The target is a DUF1890 domain-containing protein from Methanomicrobiales. Its binding site is a largely helical surface bordered by loops.

Target sequence: MPDSQPETRYKTNEKNDPMPGSAEPKSATLLLGCPEVPVQMAIALYMAHRLQKQGTEVLATGNPSVLNLLKVSDPEKRYLPQMIVLERCIGEVVEKKGICDLCEVFAHNDASIQYAGTMRYLLPGTRLVLVVFGRAPEVLAETITFPCEKIVEKAVHNPMQLKMKINGVFGWAASRT

Starting sequence of the 69-residue minibinder: MEELLKGFTKKQRKIALKIIKIFKKQMKEQGQLKTKQAKNMLRIALIFSMGVPEEEIDKVVDKIWDKLQ

Computed backbone of the complex, before any changes:
Amino acid sequence: MPDSQPETRYKTNEKNDPMPGSAEPKSATLLLGCPEVPVQMAIALYMAHRLQKQGTEVLATGNPSVLNLLKVSDPEKRYLPQMIVLERCIGEVVEKKGICDLCEVFAHNDASIQYAGTMRYLLPGTRLVLVVFGRAPEVLAETITFPCEKIVEKAVHNPMQLKMKINGVFGWAASRT
Amino acid sequence: MEELLKGFTKKQRKIALKIIKIFKKQMKEQGQLKTKQAKNMLRIALIFSMGVPEEEIDKVVDKIWDKLQ
């Protein structure tokens, strides 16, 4: 339906806009892995919150279990009003209906890496960012063979270091350092 | 390729051909046509987009992949 300027949406350089503001992504898809690693929920809701706060339309996708967990974690549906199961999300991307400016994949296992690669090839112009976490994220990150931005941090329960890295990549903390 | 896909509905074949075309172009441009990981990504895209049991894709995915090489 919206046939946005594909090259502008495809080839967003990570350095074109150093400050968050009105030129941030208009749409983002958050692809969550299965809900095995507790920190994922905190980080996903954090990113949804920051994206929504800056005006980005956010869609969450994943298996039914993780989407149900998101629903109970966002009971007023303020930050994640739209969720679709991963099968439907990928199908809509193929049919040119699920184009987004940012695709954010939360990866703690091999399946999530493969979902990210699938999205890479289906969305060649979309900014693809992988948050690789869990107990041994460096080992997992070494398996990535496709181009993407990577945020790699050991995190199972404590979101703090991962949040700080995410803030740096997205320019969010806007802190007065 | 049409012969490999004849067991699927018209809609499913249309989706499959689109995925195959996208993957061939992108993997060739990125030099990744030969990796096992790229084959599995194609498998995932087919299974999820066509809405068929993975066993149905597994019957054909090796041959599809061979034709992409």

The site includes target residues from Leu86 to Glu95, Ile113 to Pro124 and Thr143 to Pro147. The binder meets it with helix 2, helix 3 and the loop between them. All structures and binding effects described here are computed, and none has been measured. Each variant is compared with its parent, the best design up to that point.

The variant Ile15Val/Lys18Gln/Asn40Thr is predicted to be deleterious. In binder helix 2, Gln18 keeps the lysine's hydrogen bond to the backbone of target Val94, and position 15 remains peripheral. In helix 3, Thr40 rests against target Gln114 without the hydrogen bond that asparagine made. That missing bond may contribute, although the mutations are not tested separately.

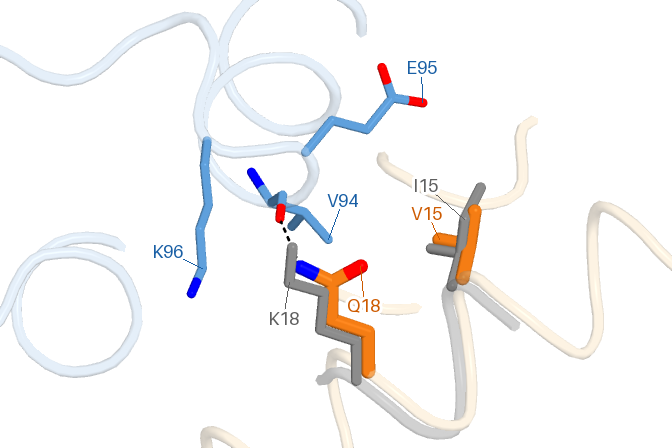
Lys18Gln and Ile15Val near target Val94, Glu95 and Lys96, with old side chains in gray, new ones in orange and target residues in blue. Here and below, any dashes link polar atoms that lie close in one sampled model; the text goes by what most predictions agree on, which may be fewer bonds.

Combining Lys14Arg, Met27Phe and Gln32Leu gives a predicted loss. Arg14 in helix 2 gains a salt bridge to target Glu95, and Phe27 meets target Tyr121 as methionine did. In the binder loop, Leu32 exchanges hydrogen bonds to Tyr121 and the backbone of target Thr145 for nonpolar contact with Tyr121, while Gln30 leaves target Pro147. The salt bridge apparently cannot offset the other changes.

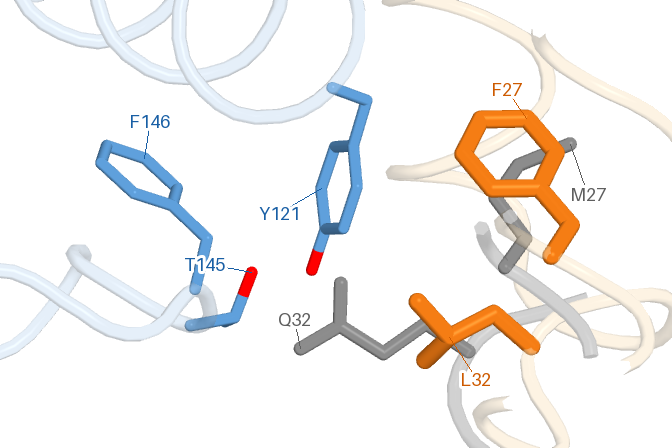
Gln32Leu and Met27Phe beside target Tyr121, Thr145 and Phe146.

Leu33Pro, in the same loop, is predicted to be beneficial and is carried forward. Leucine had no stable target contact, and proline only grazes target Tyr121. Binder Lys18 also loses its hydrogen bond to target Val94, and binder Gln30 its contact with Pro147. The contacts do not explain the gain; proline, which restricts backbone rotation, may favor a suitable loop shape.

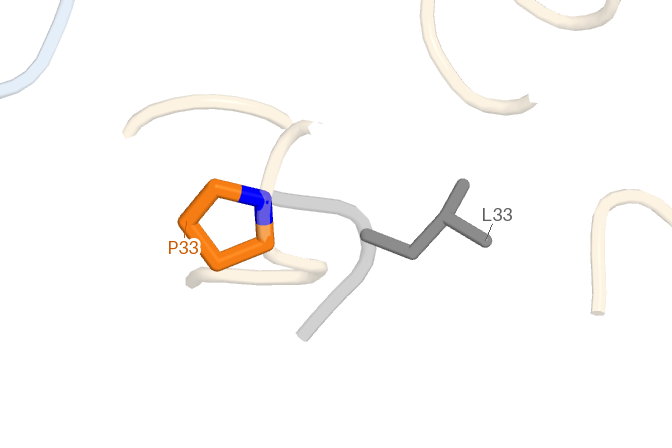
Leu33Pro, with no target residue near enough to be drawn.

A variant with Gln30Leu, Pro33Trp and Ile44Leu shows a predicted loss. Leu30 gains contact with target Tyr121 and Pro147, but Trp33 finds no steady partner, and Leu44 in helix 3 keeps target Gln114 and Tyr115 while losing Thr118. Binder Gln32 shifts from Tyr121 to hydrogen bonds with target Thr145. Either removing the proline or altering the branching at position 44 could be responsible.

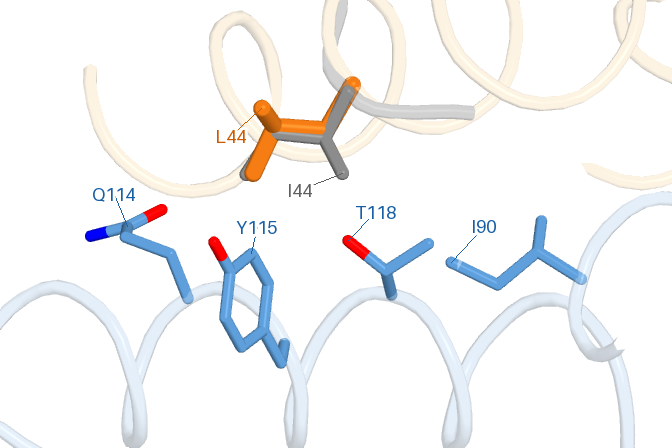
Ile44Leu among target Ile90, Gln114, Tyr115 and Thr118.

Gln26Leu alone, in helix 2, is predicted to be strongly deleterious. Glutamine lay against target Tyr121 and Pro124, whereas leucine retains only Tyr121. A target helix ends here, and helix ends expose backbone groups that may suit a polar side chain better than a branched hydrocarbon.

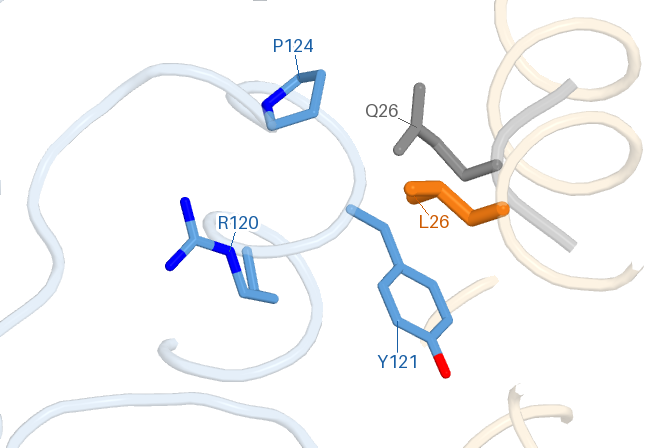
Gln26Leu with target Arg120, Tyr121 and Pro124.

In helix 3, Gln37Glu, Met41Ala and Ala45Thr together produce a large predicted loss. Glu37 still bonds to target Thr145 but not to the backbone of Thr143, consistent with removal of the amide donor. Ala41 keeps target Thr118 and Tyr121 but falls short of Gly117 and Phe146. Thr45 makes only glancing contacts, and binder Ile22 separates from target Leu122. The cost cannot be assigned to one mutation.

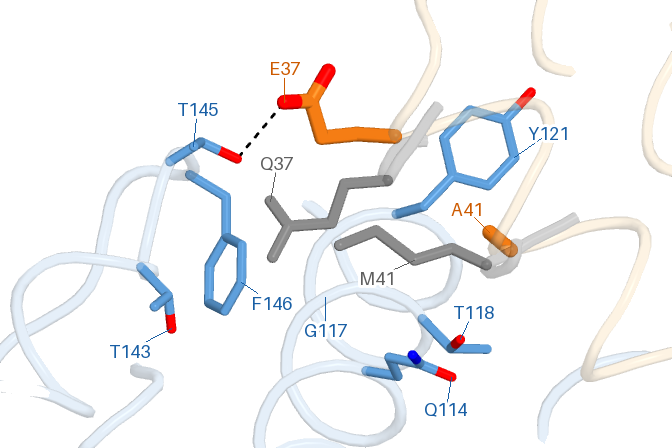
Met41Ala and Gln37Glu with target Gly117, Thr118, Tyr121, Thr143, Thr145 and Phe146.

Phe48Tyr, further along helix 3, is predicted to be deleterious. Both rings contact target Leu86, Glu87, Ile90 and Tyr115, and tyrosine adds a hydrogen bond to Tyr115, so the contacts alone do not account for the result. Stripping water from the hydroxyl in this largely nonpolar patch may cost more than the bond returns.

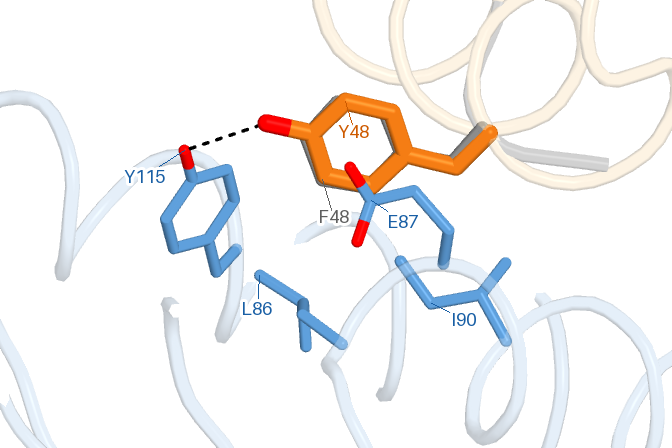
Phe48Tyr against target Leu86, Glu87, Ile90 and Tyr115.

The single mutation Met41Asn yields a predicted gain and enters the parent. Asparagine preserves contact with target Gly117, Thr118 and Tyr121 and adds hydrogen bonds to the side chain and backbone of Gln114, while its own backbone bonds to Thr118. It gives up target Phe146, which binder Gln37 now meets. A compact amide seems to suit these polar groups better than methionine does.

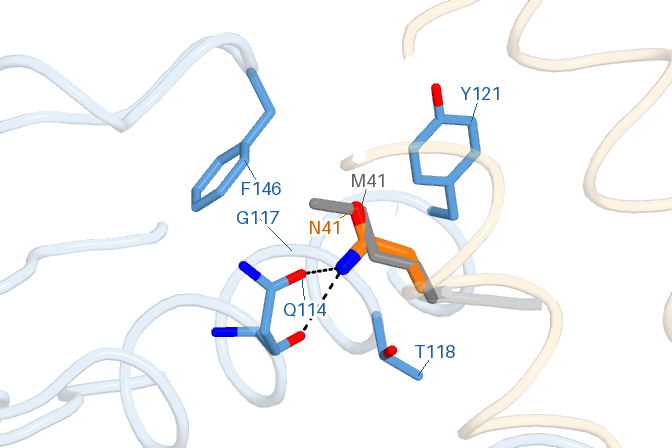
Met41Asn with target Gln114, Gly117, Thr118, Tyr121 and Phe146.

Phe48Met, Ser49Ala and Gly51Lys are jointly predicted to be beneficial, and all three are retained. Met48 covers the same target residues as phenylalanine, Ala49 stays at the fringe of target Ile90, Gly91 and Val94, and Lys51, in the following loop, brushes target Glu87. With contacts so little changed, the cause is uncertain. A more adaptable fit by methionine and attraction between lysine and glutamate are both plausible.

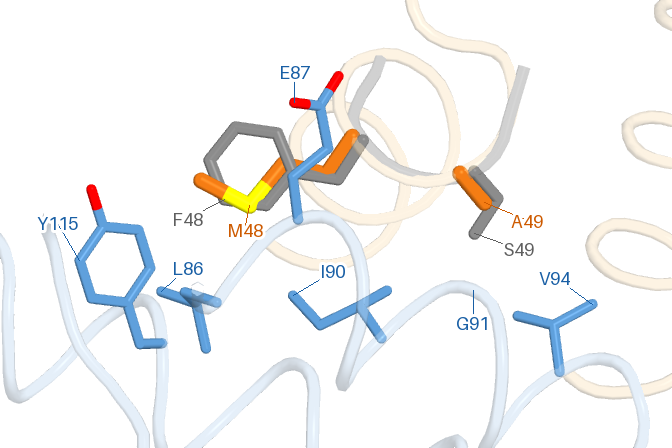
Phe48Met and Ser49Ala near target Leu86, Glu87, Ile90, Gly91, Val94 and Tyr115.

Introducing Phe23Ile, Asn41Gln and Met48Ser leads to a large predicted loss. Ile23 in helix 2 still meets target Tyr121. The longer Gln41 touches target Gln114 without hydrogen bonding to it, the small Ser48 loses target Leu86 and Tyr115, and binder Gln32 and Gln37 lose target Pro147 and Phe146, respectively. Poorer amide placement and reduced nonpolar coverage may both contribute.

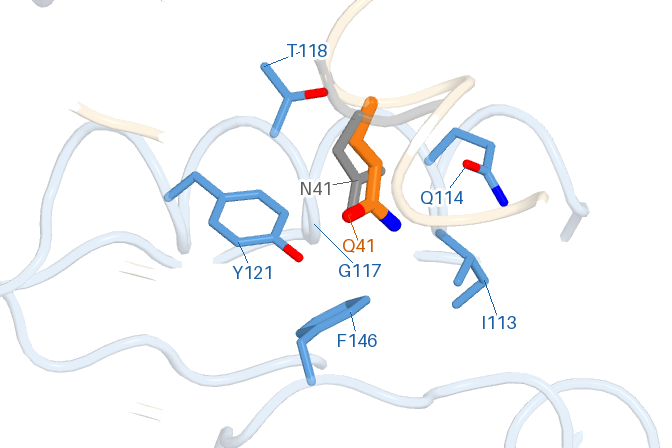
Asn41Gln with target Ile113, Gln114, Gly117, Thr118, Tyr121 and Phe146.

The variant Lys18Glu/Phe23Tyr/Asn40Asp is predicted to be strongly deleterious. In the parent, Lys18 forms a salt bridge with target Glu95; Glu18 pairs with target Lys96 instead. Tyr23 maintains contact with target Tyr121. Asp40 loses its hydrogen bond to target Gln114, and binder Asn41 also loses its bond to that side chain. Disruption around Gln114 is one possible cause, echoing the variant that contained Asn40Thr.

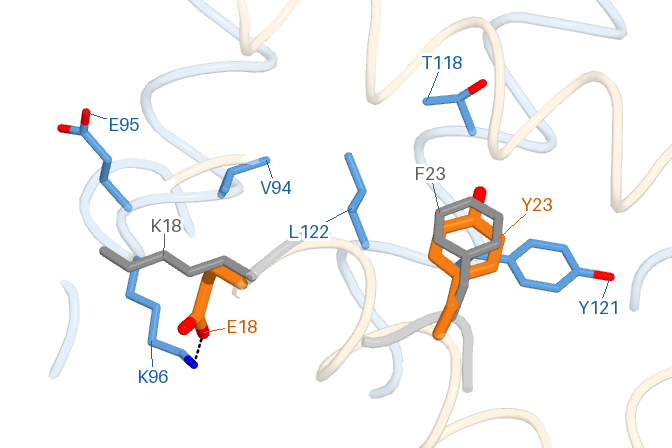
Lys18Glu and Phe23Tyr with target Val94, Glu95, Lys96, Tyr121 and Leu122.

Gln26Arg, Gln32Leu and Lys34Val give a predicted gain and define the new parent. Arg26 keeps target Tyr121 and Pro124 and hydrogen bonds to the backbones of Arg120 and Tyr121, despite the nearby positive charge of Arg120. Leu32 adds Arg120 to its contacts with target Tyr121 and Pro147, while position 34 stays off the interface. Gln32Leu earlier accompanied a predicted loss, so its effect may depend on context or have been masked by the other mutations.

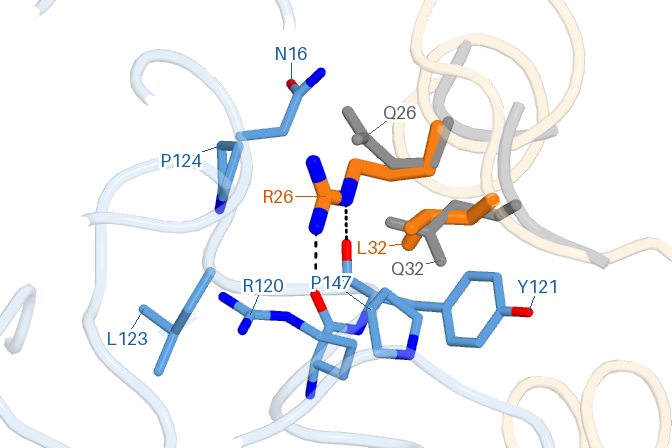
Gln26Arg and Gln32Leu with target Arg120, Tyr121, Pro124 and Pro147.

The combination of Ile15Leu, Arg26Gln and Lys59Glu is predicted to be neutral, and the parent is kept. Gln26 now makes the same backbone hydrogen bonds as arginine, suggesting that a donor matters more here than a charge. Leu15 settles against target Glu95 as binder Lys18 loses its packing there, and position 59 in helix 4 remains out of contact.

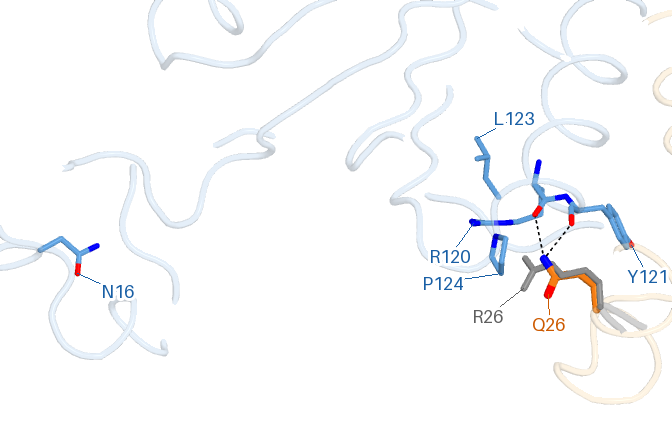
Arg26Gln beside target Arg120, Tyr121, Leu123 and Pro124.

With Phe23Trp, Arg26Leu and Thr35Ser, there is a large predicted loss. Trp23 retains target Tyr121 and Leu122, but its binder neighbors Ile22 and Met27 lose Leu122 and Tyr121, respectively. Ser35 in the loop lacks threonine's hydrogen bond to target Thr145. Leu26 reaches both Tyr121 and Pro124 yet cannot bond to the target backbone, a likely contributor given the result for Gln26Leu alone.

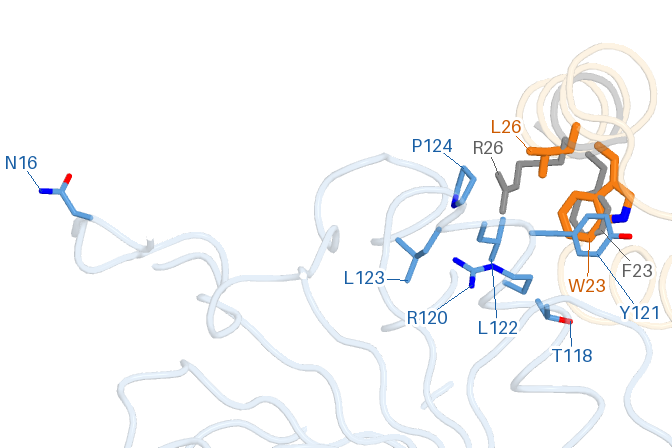
Arg26Leu and Phe23Trp with target Arg120, Tyr121, Leu122 and Pro124.

Ile22Lys, Gln30Glu and Asn41Ala are together predicted to be neutral and are not adopted. Lys22 largely withdraws from target Leu122, and Glu30 leaves target Asn16. Ala41 loses the hydrogen bonds to target Gln114 but keeps Gly117 and Thr118, while binder Asn40 gains packing against Gln114. Unless the other mutations compensate, those bonds are dispensable, and small size may explain part of asparagine's earlier benefit.

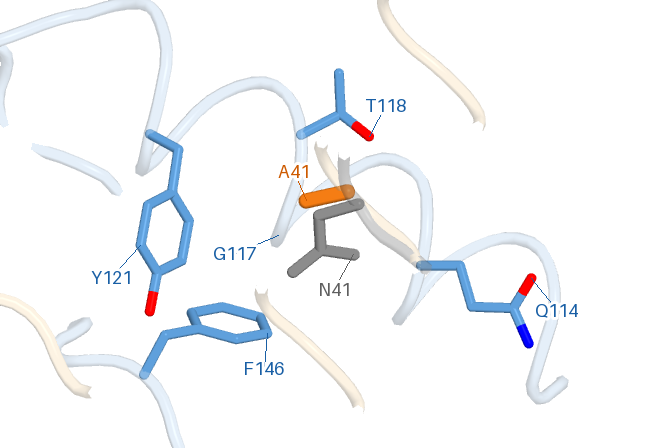
Asn41Ala with target Gln114, Gly117, Thr118, Tyr121 and Phe146.

The best design carries Gln26Arg, Gln32Leu, Leu33Pro, Lys34Val, Met41Asn, Phe48Met, Ser49Ala and Gly51Lys. It shows a large predicted gain over the start, and its interface is modelled with confidence.

Final sequence: MEELLKGFTKKQRKIALKIIKIFKKRMKEQGLPVTKQAKNNLRIALIMAMKVPEEEIDKVVDKIWDKLQ

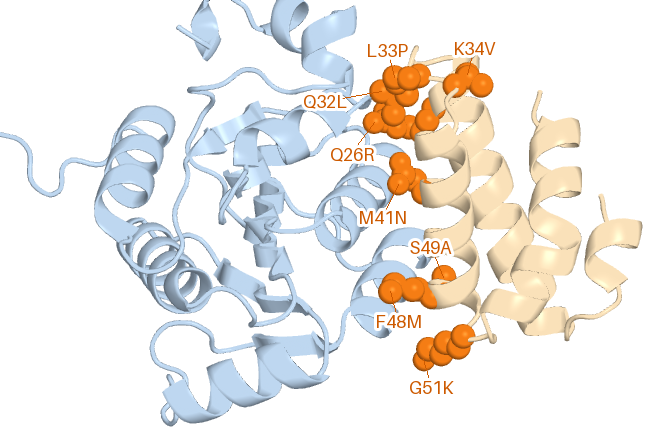
The final complex, with the target in pale blue, the binder in pale orange and side chains that differ from the start as orange spheres.

The predictions favor a binder that surrounds target Tyr121 and Leu122 with nonpolar side chains, here Ile22, Phe23, Met27, Leu32 and Ala38, with proline at loop position 33. Binder position 26 is best served by a long hydrogen-bond donor, arginine or glutamine, directed at the target backbone. Binder Thr35, Gln37 and Asn40 supply neutral polar partners for target Thr145, Thr143 and Gln114. Position 41 favors asparagine over methionine, with alanine tolerated in one of two combinations. Binder Ile44 and Met48 provide nonpolar cover around target Tyr115, while Lys18 and Ile19 meet target Val94 and the lysine pairs with Glu95.

The clearest substitutions to avoid are leucine at 26 and tyrosine at 48, each predicted to be deleterious alone. Evidence from combined mutations also argues, less firmly, against acidic residues at 18, 37 and 40, glutamine at 41 and serine at 48.